Substitutions in a nanobody directed at formamidopyrimidine-DNA glycosylase

The target was formamidopyrimidine-DNA glycosylase from Bacillota, a repair enzyme that removes oxidized purines from DNA.

Target sequence: MPELPEVETIKNNLQEILPLRIKELEIRREDILRCRDYALEELTGQIIEEASRRGKYLILAVDNGLFLVFHLGMSGRLYIQEEETTVLEPHVHVIIHLDKRLKLLYQDARRFGGLWLLKDTQCFFSRLGKEPLSEEFCPRYLEQVLQGRQTAIKNLLLNQNLISGIGNIYADEALFMAGIRPDRQAASLSVREIEGLCCGIKEVLAKSIKYRGTTFRDYRDGKRQPGEFQNHLQVYGRFNQACPNCGQPLKRSRIGGRSSHYCEKCQQ

Starting nanobody: DVQLQESGGGLVQAGGSLRLSCAASGSTIRPFSMGWWRQAPGKEREFVARINYAGNTVLADSVKGRFTISIDSAENTLALQMNRLKPEDTAVYYCFAQSVDLYWGQGTQVTVSS

Co-folded model of the target and the binder:
């Protein structure tokens, strides 16, 4: 399940090899194409100049002002192969044939992600919340977002309109570091807890990017390598295992229809 | 990132007291929590106590009422006051600090004689 660190890792992998000229774009399954502001033919011969990220979206900027925007959903992969590689794995839905004998493949077994062909990204991203790794995401902002809200803090961390790019894994990890139960009402967090949560979010995300994200089953980076942050997880996926902080068996509960992992002694 | 230095271990008679200290250095960001684990000969490490950045404490049941954990945030110094010590408290005591990773000190020996 790709979140901000996984998408950022793929972005970094692509940025290392850009710019690249598009020879041909092949759509193998039409329902993966979520938006088409322009015809596919307008990409042929153009140059992908830059890769960037917004929340969980990967953005490829083309030299004629057009964009390709990917979302990986739960099972999506986006990776580079040599053109000589002729074996096509199942569920490859988009192939971008590039110069320098390269191709970019979008694979998605569950098809919860997609591709958007956009002329403009401003309106498309206008409702996304702040980037948690930006300076604009700070304790003051978090205090304002949480003020008066009675919903569980984890639900607010997962709300992409408030904070973009945090999903189930990194919400649980950040709440553990801050010592906050995932079902705490957002308005109940003290100033110290808000400061700790803001800092914990940034540290967990930055560390995960350093280790190329988290792989349990499906996620691979742009070089088809697994992430390594799963070896650094403190609570996520560790139900009944010992808390690394106090040794208490870790708990699992459902919050907003999602499994949440926490330590009942270390998190209040 | 974080470097931990323990002190204050030693030999004490049952019923006595010791105060362990742990100095944290090397990072500009304070740890999210600090605490103590211990390991007796032939046994697995066991949790003793921790305190987090908000001042909340957790103690193991075996030491509740006898041990007190505190931190001087200005000096980044963690303390464990151990009272009414028992021979069962004999162990190497390890300081730990939690950030995104868990950091350990070298350990200090506490020996409680009967």
């Amino acid at each position: 399940m790709p979140e901000l660190p996984e998408v950022e890792t793929i972005k970094n992998n692509l940025q290392e090899i850009l710019p690249l000229r598009i020879k041909e774009l092949e759509i193998r399954r039409e329902d993966i194409l979520r938006c088409r502001d322009y015809a596919l033919e307008e990409l042929t011969g153009q140059i992908i100049e830059e890769a960037s990220r917004r929340g969980k979206y990967l953005i490829l900027a083309v030299d004629n002002g057009l964009f390709l925007v990917f979302h990986l959903g739960m099972s999506g992969r986006l990776y580079i192969q040599e053109e000589e590689t002729t074996v096509l794995e199942p569920h490859v839905h988009v192939i971008i044939h590039l110069d320098k004998r390269l191709k970019l493949l979008y694979q998605d077994a569950r098809r919860f992600g997609g591709l958007w062909l956009l002329k403009d990204t401003q309106c498309f991203f206008s409702r996304l919340g702040k980037e948690p790794l930006s300076e604009e995401f700070c304790p003051r902002y978090l205090e304002q977002v949480l003020q008066g809200r009675q919903t569980a803090i984890k639900n607010l961390l997962l709300n992409q309109n408030l904070i973009s790019g945090i999903g189930n894994i990194y919400a649980d990890e950040a709440l553990f570091m801050a010592g906050i139960r995932p079902d705490r009402q957002a308005a109940s967090l003290s100033v110290r807890e808000i400061e700790g949560l803001c800092c914990g979010i940034k540290e967990v995300l930055a560390k995960s990017i350093k280790y190329r994200g988290t792989t349990f089953r499906d996620y691979r980076d742009g070089k088809r390598q697994p992430g390594e942050f799963q070896n650094h997880l403190q609570v996520y996926g560790r139900f009944n295992q010992a808390c690394p902080n106090c040794g208490q068996p870790l708990k699992r509960s459902r919050i907003g229809g999602r499994s949440s992992h926490y330590c009942e002694k270390c998190q209040q | 990132d974080v470097q931990l230095q323990e002190s204050g271990g030693g030999l004490v008679q049952a019923g006595g007291s010791l105060r362990l200290s742990c100095a944290a250095s090397g990072s500009t960001i304070r740890p999210f929590s600090m605490g103590w684990w211990r390991q007796a000969p032939g046994k697995e490490r066991e949790f003793v106590a921790r305190i987090n950045y908000a001042g909340n404490t957790v103690l193991a049941d075996s030491v509740k009422g006898r041990f007190t954990i505190s931190i001087d945030s200005a000096e980044n110094t963690l303390a464990l006051q151990m009272n009414r010590l028992k021979p069962e408290d004999t162990a190497v005591y390890y300081c730990f600090a939690q950030s995104v990773d868990l950091y350990w000190g070298q350990g200090t020996q506490v020996t409680v004689s009967s």

The site combined a helical surface, including M177, E203 and K207, with a neighboring region of loops, including Q234 and N245. Numbering is sequential along each chain, without an antibody scheme; residues cited up to 114 are the nanobody's, and higher numbers are the target's. All structures and outcomes were computed, and none was checked by experiment.

1. The first variant, S33T in CDR1, was superior to the starting design by the score and became the running best. Serine had hydrogen bonded to target N245, whereas threonine, larger by a methyl group, only brushed it. The contacts did not explain the gain.

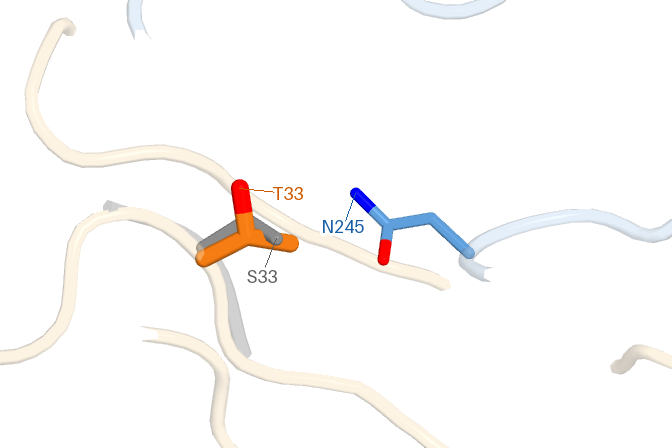
S33T beside target N245, with the old side chain gray, the new one orange and target residues blue. These views use one predicted model apiece and draw its polar contacts as dashes; the text goes by what most predictions agree on, which may be fewer bonds.

2. Combining F32W, Y53W and L102I, one in each CDR, gave a variant that the calculation disfavored. F32 had rested against target M177, G196, C199, G200 and E203, while Y53 had hydrogen bonded to the A178 backbone and to R192. L102 had made little contact. The variant could not be placed reliably. The larger rings may have crowded the surface, but no substitution was tested alone.

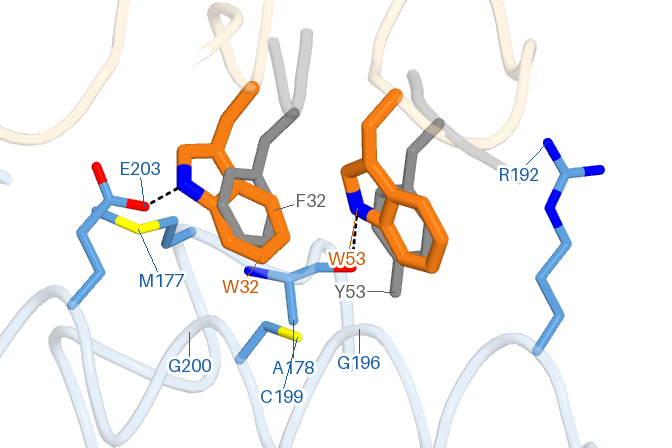
F32W and Y53W near target M177, A178, R192, G196 and E203.

3. With F32I, N52Y and V100Y, the design was far inferior by the score. Isoleucine removed the flat ring at 32, and tyrosine added bulk both at CDR3 position 100, which had lain against target E203 and K207, and at CDR2 position 52, which had no steady contact. No dependable pose emerged to show which change mattered.

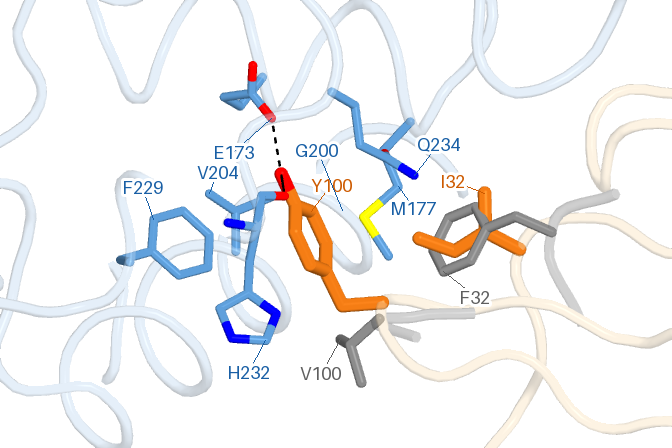
V100Y and F32I near target M177, G200, V204, F229 and H232.

4. The calculation strongly disfavored S99R in CDR3. The small serine had only grazed target M177 and E203. A long, positive arginine might have paired with E203, but the modelled binding mode was too uncertain to interpret.

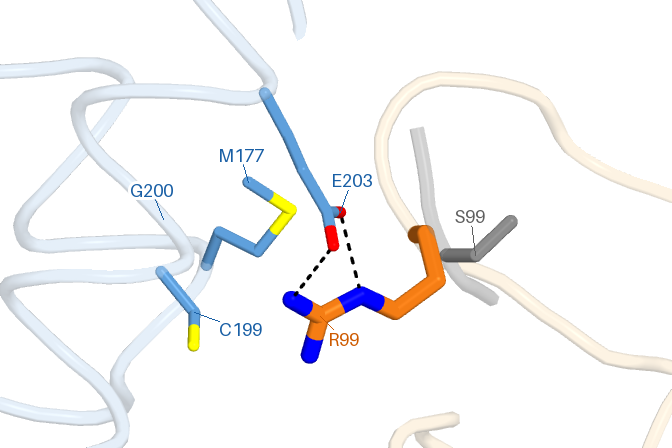
S99R near target M177, C199, G200 and E203.

5. L102Y in CDR3 was favored by the calculation and was carried forward. Leucine had scarcely reached target P244 and N245. Tyrosine packed against both and against Q234, and hydrogen bonded to N245; nanobody T33 also settled against N245. A broad ring with a polar tip probably suited this loop surface, which offered both a proline and amide groups.

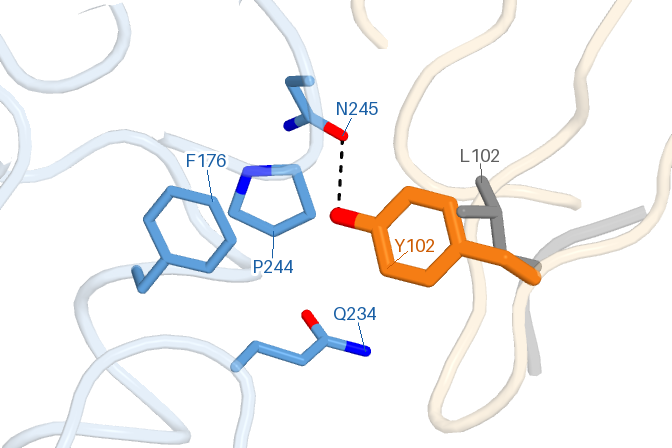
L102Y near target F176, Q234, P244 and N245.

6. Repeated with Y102 present, S99R was again far inferior by the score. The serine backbone had hydrogen bonded to target Q234 in the running best, but the arginine variant yielded no trustworthy complex. Arginine retains the same backbone groups, so that bond offered no obvious explanation.

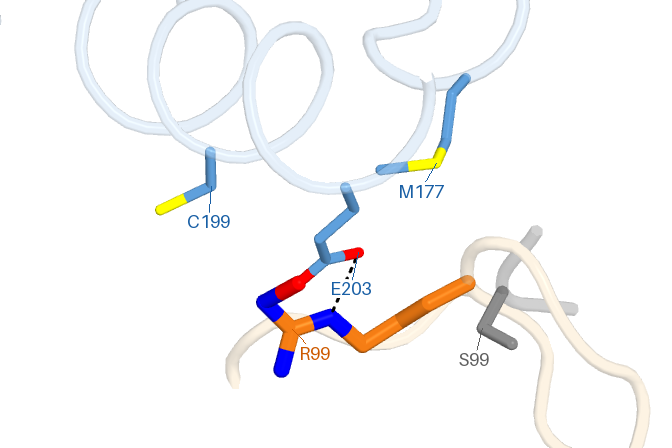
S99R near target M177, C199 and E203.

7. The variant carrying F32I, F96D and V100M was heavily disfavored by the calculation. It gave up the F32 ring on the target's helical surface, replaced the CDR3 ring against N245 with a charge, and lengthened the side chain beside M177, E203, V204 and K207. Any of these could have disturbed the packing, and the pose was unresolved.

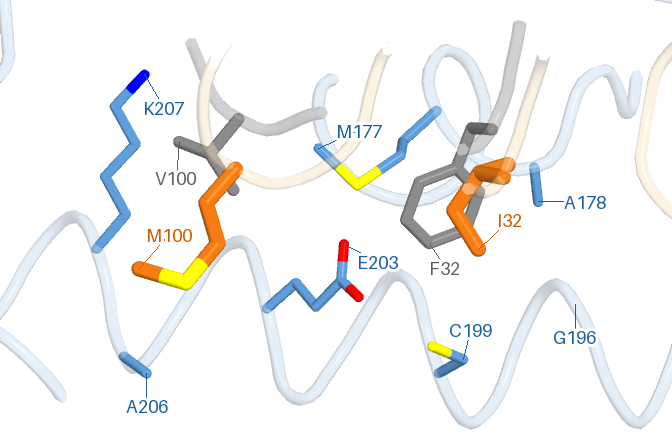
F32I and V100M near target M177, G196, C199, E203 and K207.

8. Together, V100T and D101E in CDR3 proved superior by the score, and both were kept. Threonine, similar in shape to valine but more polar, retained contact with target M177, E203 and K207 and the backbone hydrogen bond to Q234, though not the contact with V204. Glutamate preserved the salt bridge to K207 and added packing against it, while the hydrogen bond to H232 was absent in this model. Its longer reach may have helped, although the two effects were not separated.

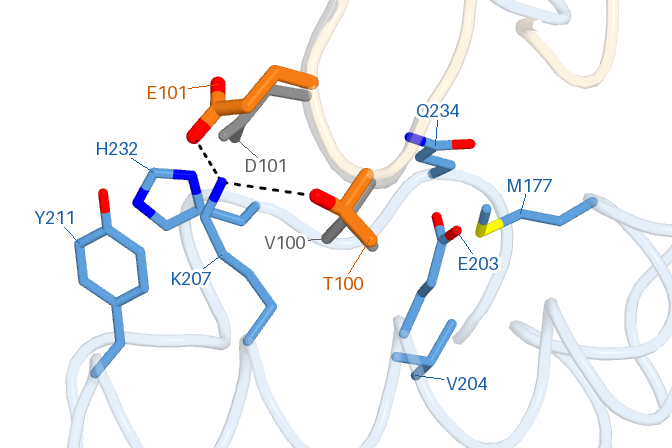
V100T and D101E near target M177, E203, K207, H232 and Q234.

9. F32W, S99G and T100N together were far inferior by the score. Tryptophan kept the phenylalanine's contacts and added a hydrogen bond to target E203. However, positions 99 and 100 both lost their backbone bonds to Q234, and N100 exchanged its packing for a backbone bond to K207. Framework W37 also lost its hold on target N245. These losses suggested a displaced CDR3, perhaps loosened by glycine, though no single cause was isolated.

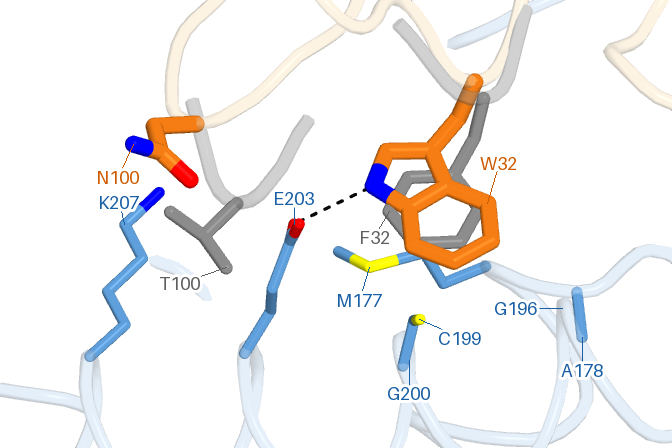
F32W and T100N near target M177, G200, E203 and K207.

10. The calculation favored the combination of I29S, T33S and S99R, which became the running best. Arginine formed a salt bridge with target E203 and kept the backbone bond to Q234. In CDR1, S29 gave up a marginal contact with E203, and the restored S33 only skimmed N245. Nanobody Y53 moved from target A178 toward E195. Because S99R alone had twice been disfavored, its fit apparently depended on context, possibly the smaller CDR1 residues or the earlier substitutions at 100 and 101.

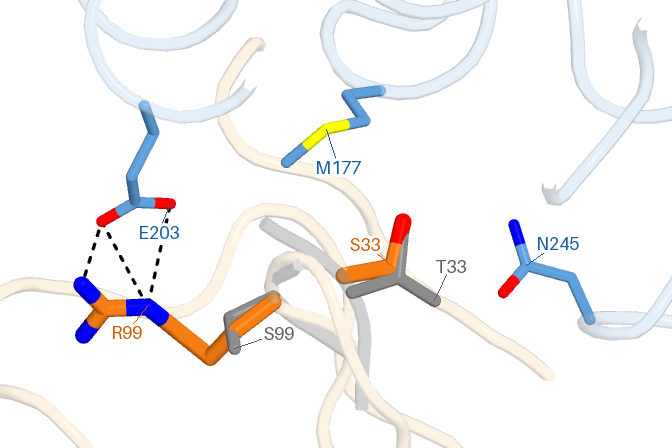
S99R and T33S near target M177, E203 and N245.

11. Y102T left the design far inferior by the score. The short threonine hardly reached target N245, losing the tyrosine's hydrogen bond and its packing on Q234 and P244. Nanobody T100 lost its backbone bond to Q234 as well. A hydroxyl alone thus seemed insufficient without the ring's reach and area.

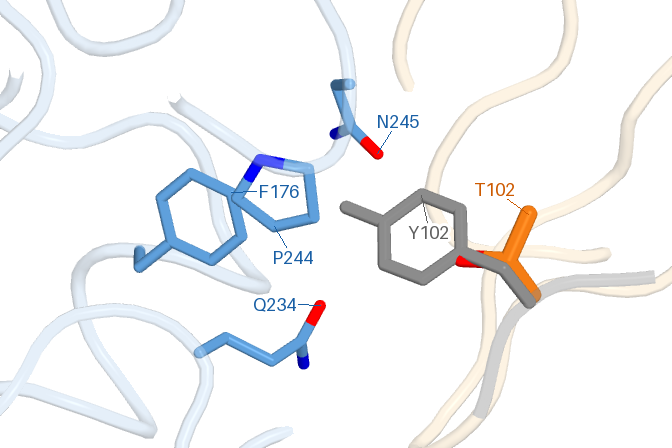
Y102T near target F176, Q234, P244 and N245.

12. A54L in CDR2 was superior by the score and was retained. Alanine had made only slight contact with target R192 and E193, whereas leucine packed against both, plausibly along their nonpolar stems. The adjacent nanobody Y53 left E195 and recovered its hydrogen bond and packing with A178, along with a backbone bond to R192. These gains apparently outweighed a lost contact between nanobody N56 and target Q268.

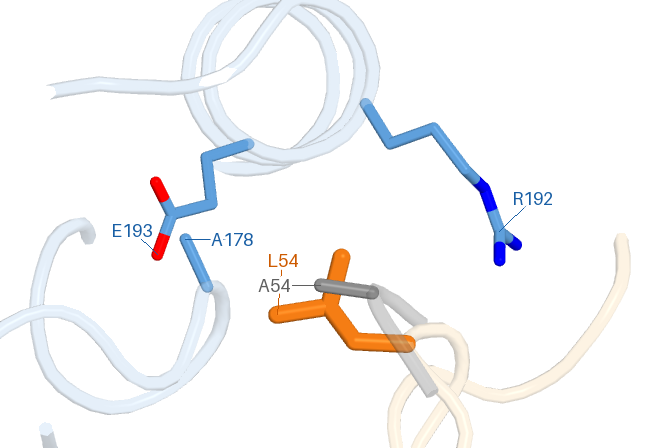
A54L near target A178, R192 and E193.

13. V58P in CDR2 was disfavored by the calculation. Both residues packed against target K265, so the contacts did not account for the decline. Proline lacks a backbone NH and restricts the chain, which may have strained the nanobody itself.

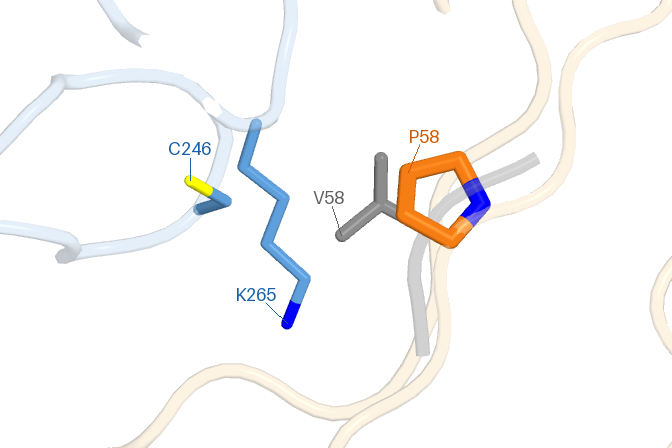
V58P near target C246 and K265.

14. For Y102E, the score was far inferior to that of the running best. Glutamate made only glancing contact with target Q234 and P244 and none with N245, while framework W37 lost its contacts with N245 and G247. Small gains at nanobody F32 and T100 did not compensate. As with leucine and threonine, the side chain seemed unable to cover this loop surface as tyrosine did.

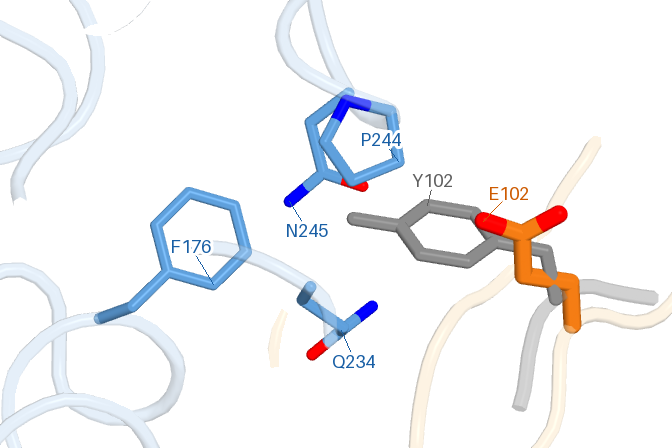
Y102E near target F176, Q234, P244 and N245.

15. L54E was strongly disfavored by the calculation. It replaced the leucine lying on target R192 and E193 with a negative charge, and no credible pose resulted. Repulsion from E193 or the loss of nonpolar packing may have outweighed any attraction to R192.

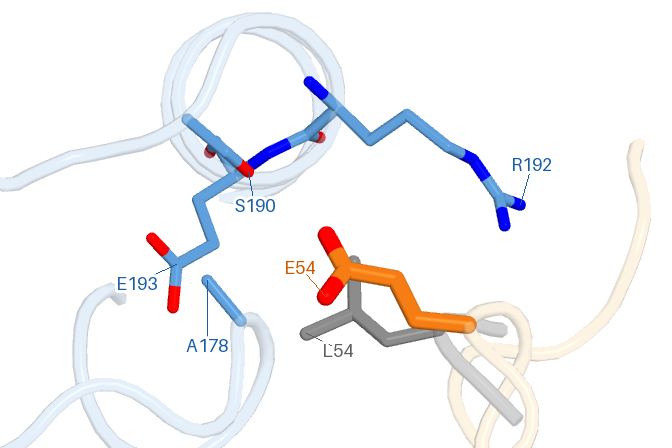
L54E, laid onto the earlier design's pose, near target A178, S190, R192 and E193.

The best design overall was variant 12, far superior to the start by the score and with a confidently predicted interface. It carried I29S, A54L, S99R, V100T, D101E and L102Y, with position 33 returned to serine.

Final nanobody: DVQLQESGGGLVQAGGSLRLSCAASGSTSRPFSMGWWRQAPGKEREFVARINYLGNTVLADSVKGRFTISIDSAENTLALQMNRLKPEDTAVYYCFAQRTEYYWGQGTQVTVSS

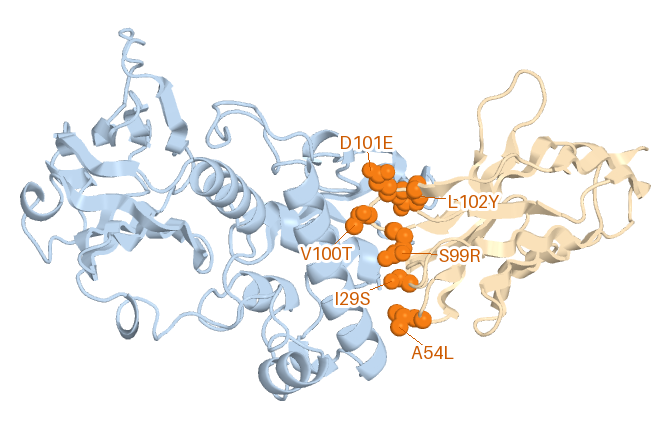
The final complex, with the target pale blue, the nanobody pale orange and side chains that differ from the start as orange spheres.

On the target's loops, the predictions favored tyrosine at nanobody position 102, covering Q234 and P244 and hydrogen bonding to N245, with W37, F47, F96 and Q98 also gathered around N245. On the helices, they favored leucine at 54 against R192 and E193, beside the retained rings of Y53 and F32. In CDR3 they favored compact threonine at 100, glutamate at 101 facing K207 and, only in a suitable context, arginine at 99 facing E203, with the backbone bonds to Q234 intact. They argued against threonine or glutamate at 102, glutamate at 54 and proline at 58. Replacing F32 or enlarging residue 100 also accompanied inferior scores, although only in combined substitutions.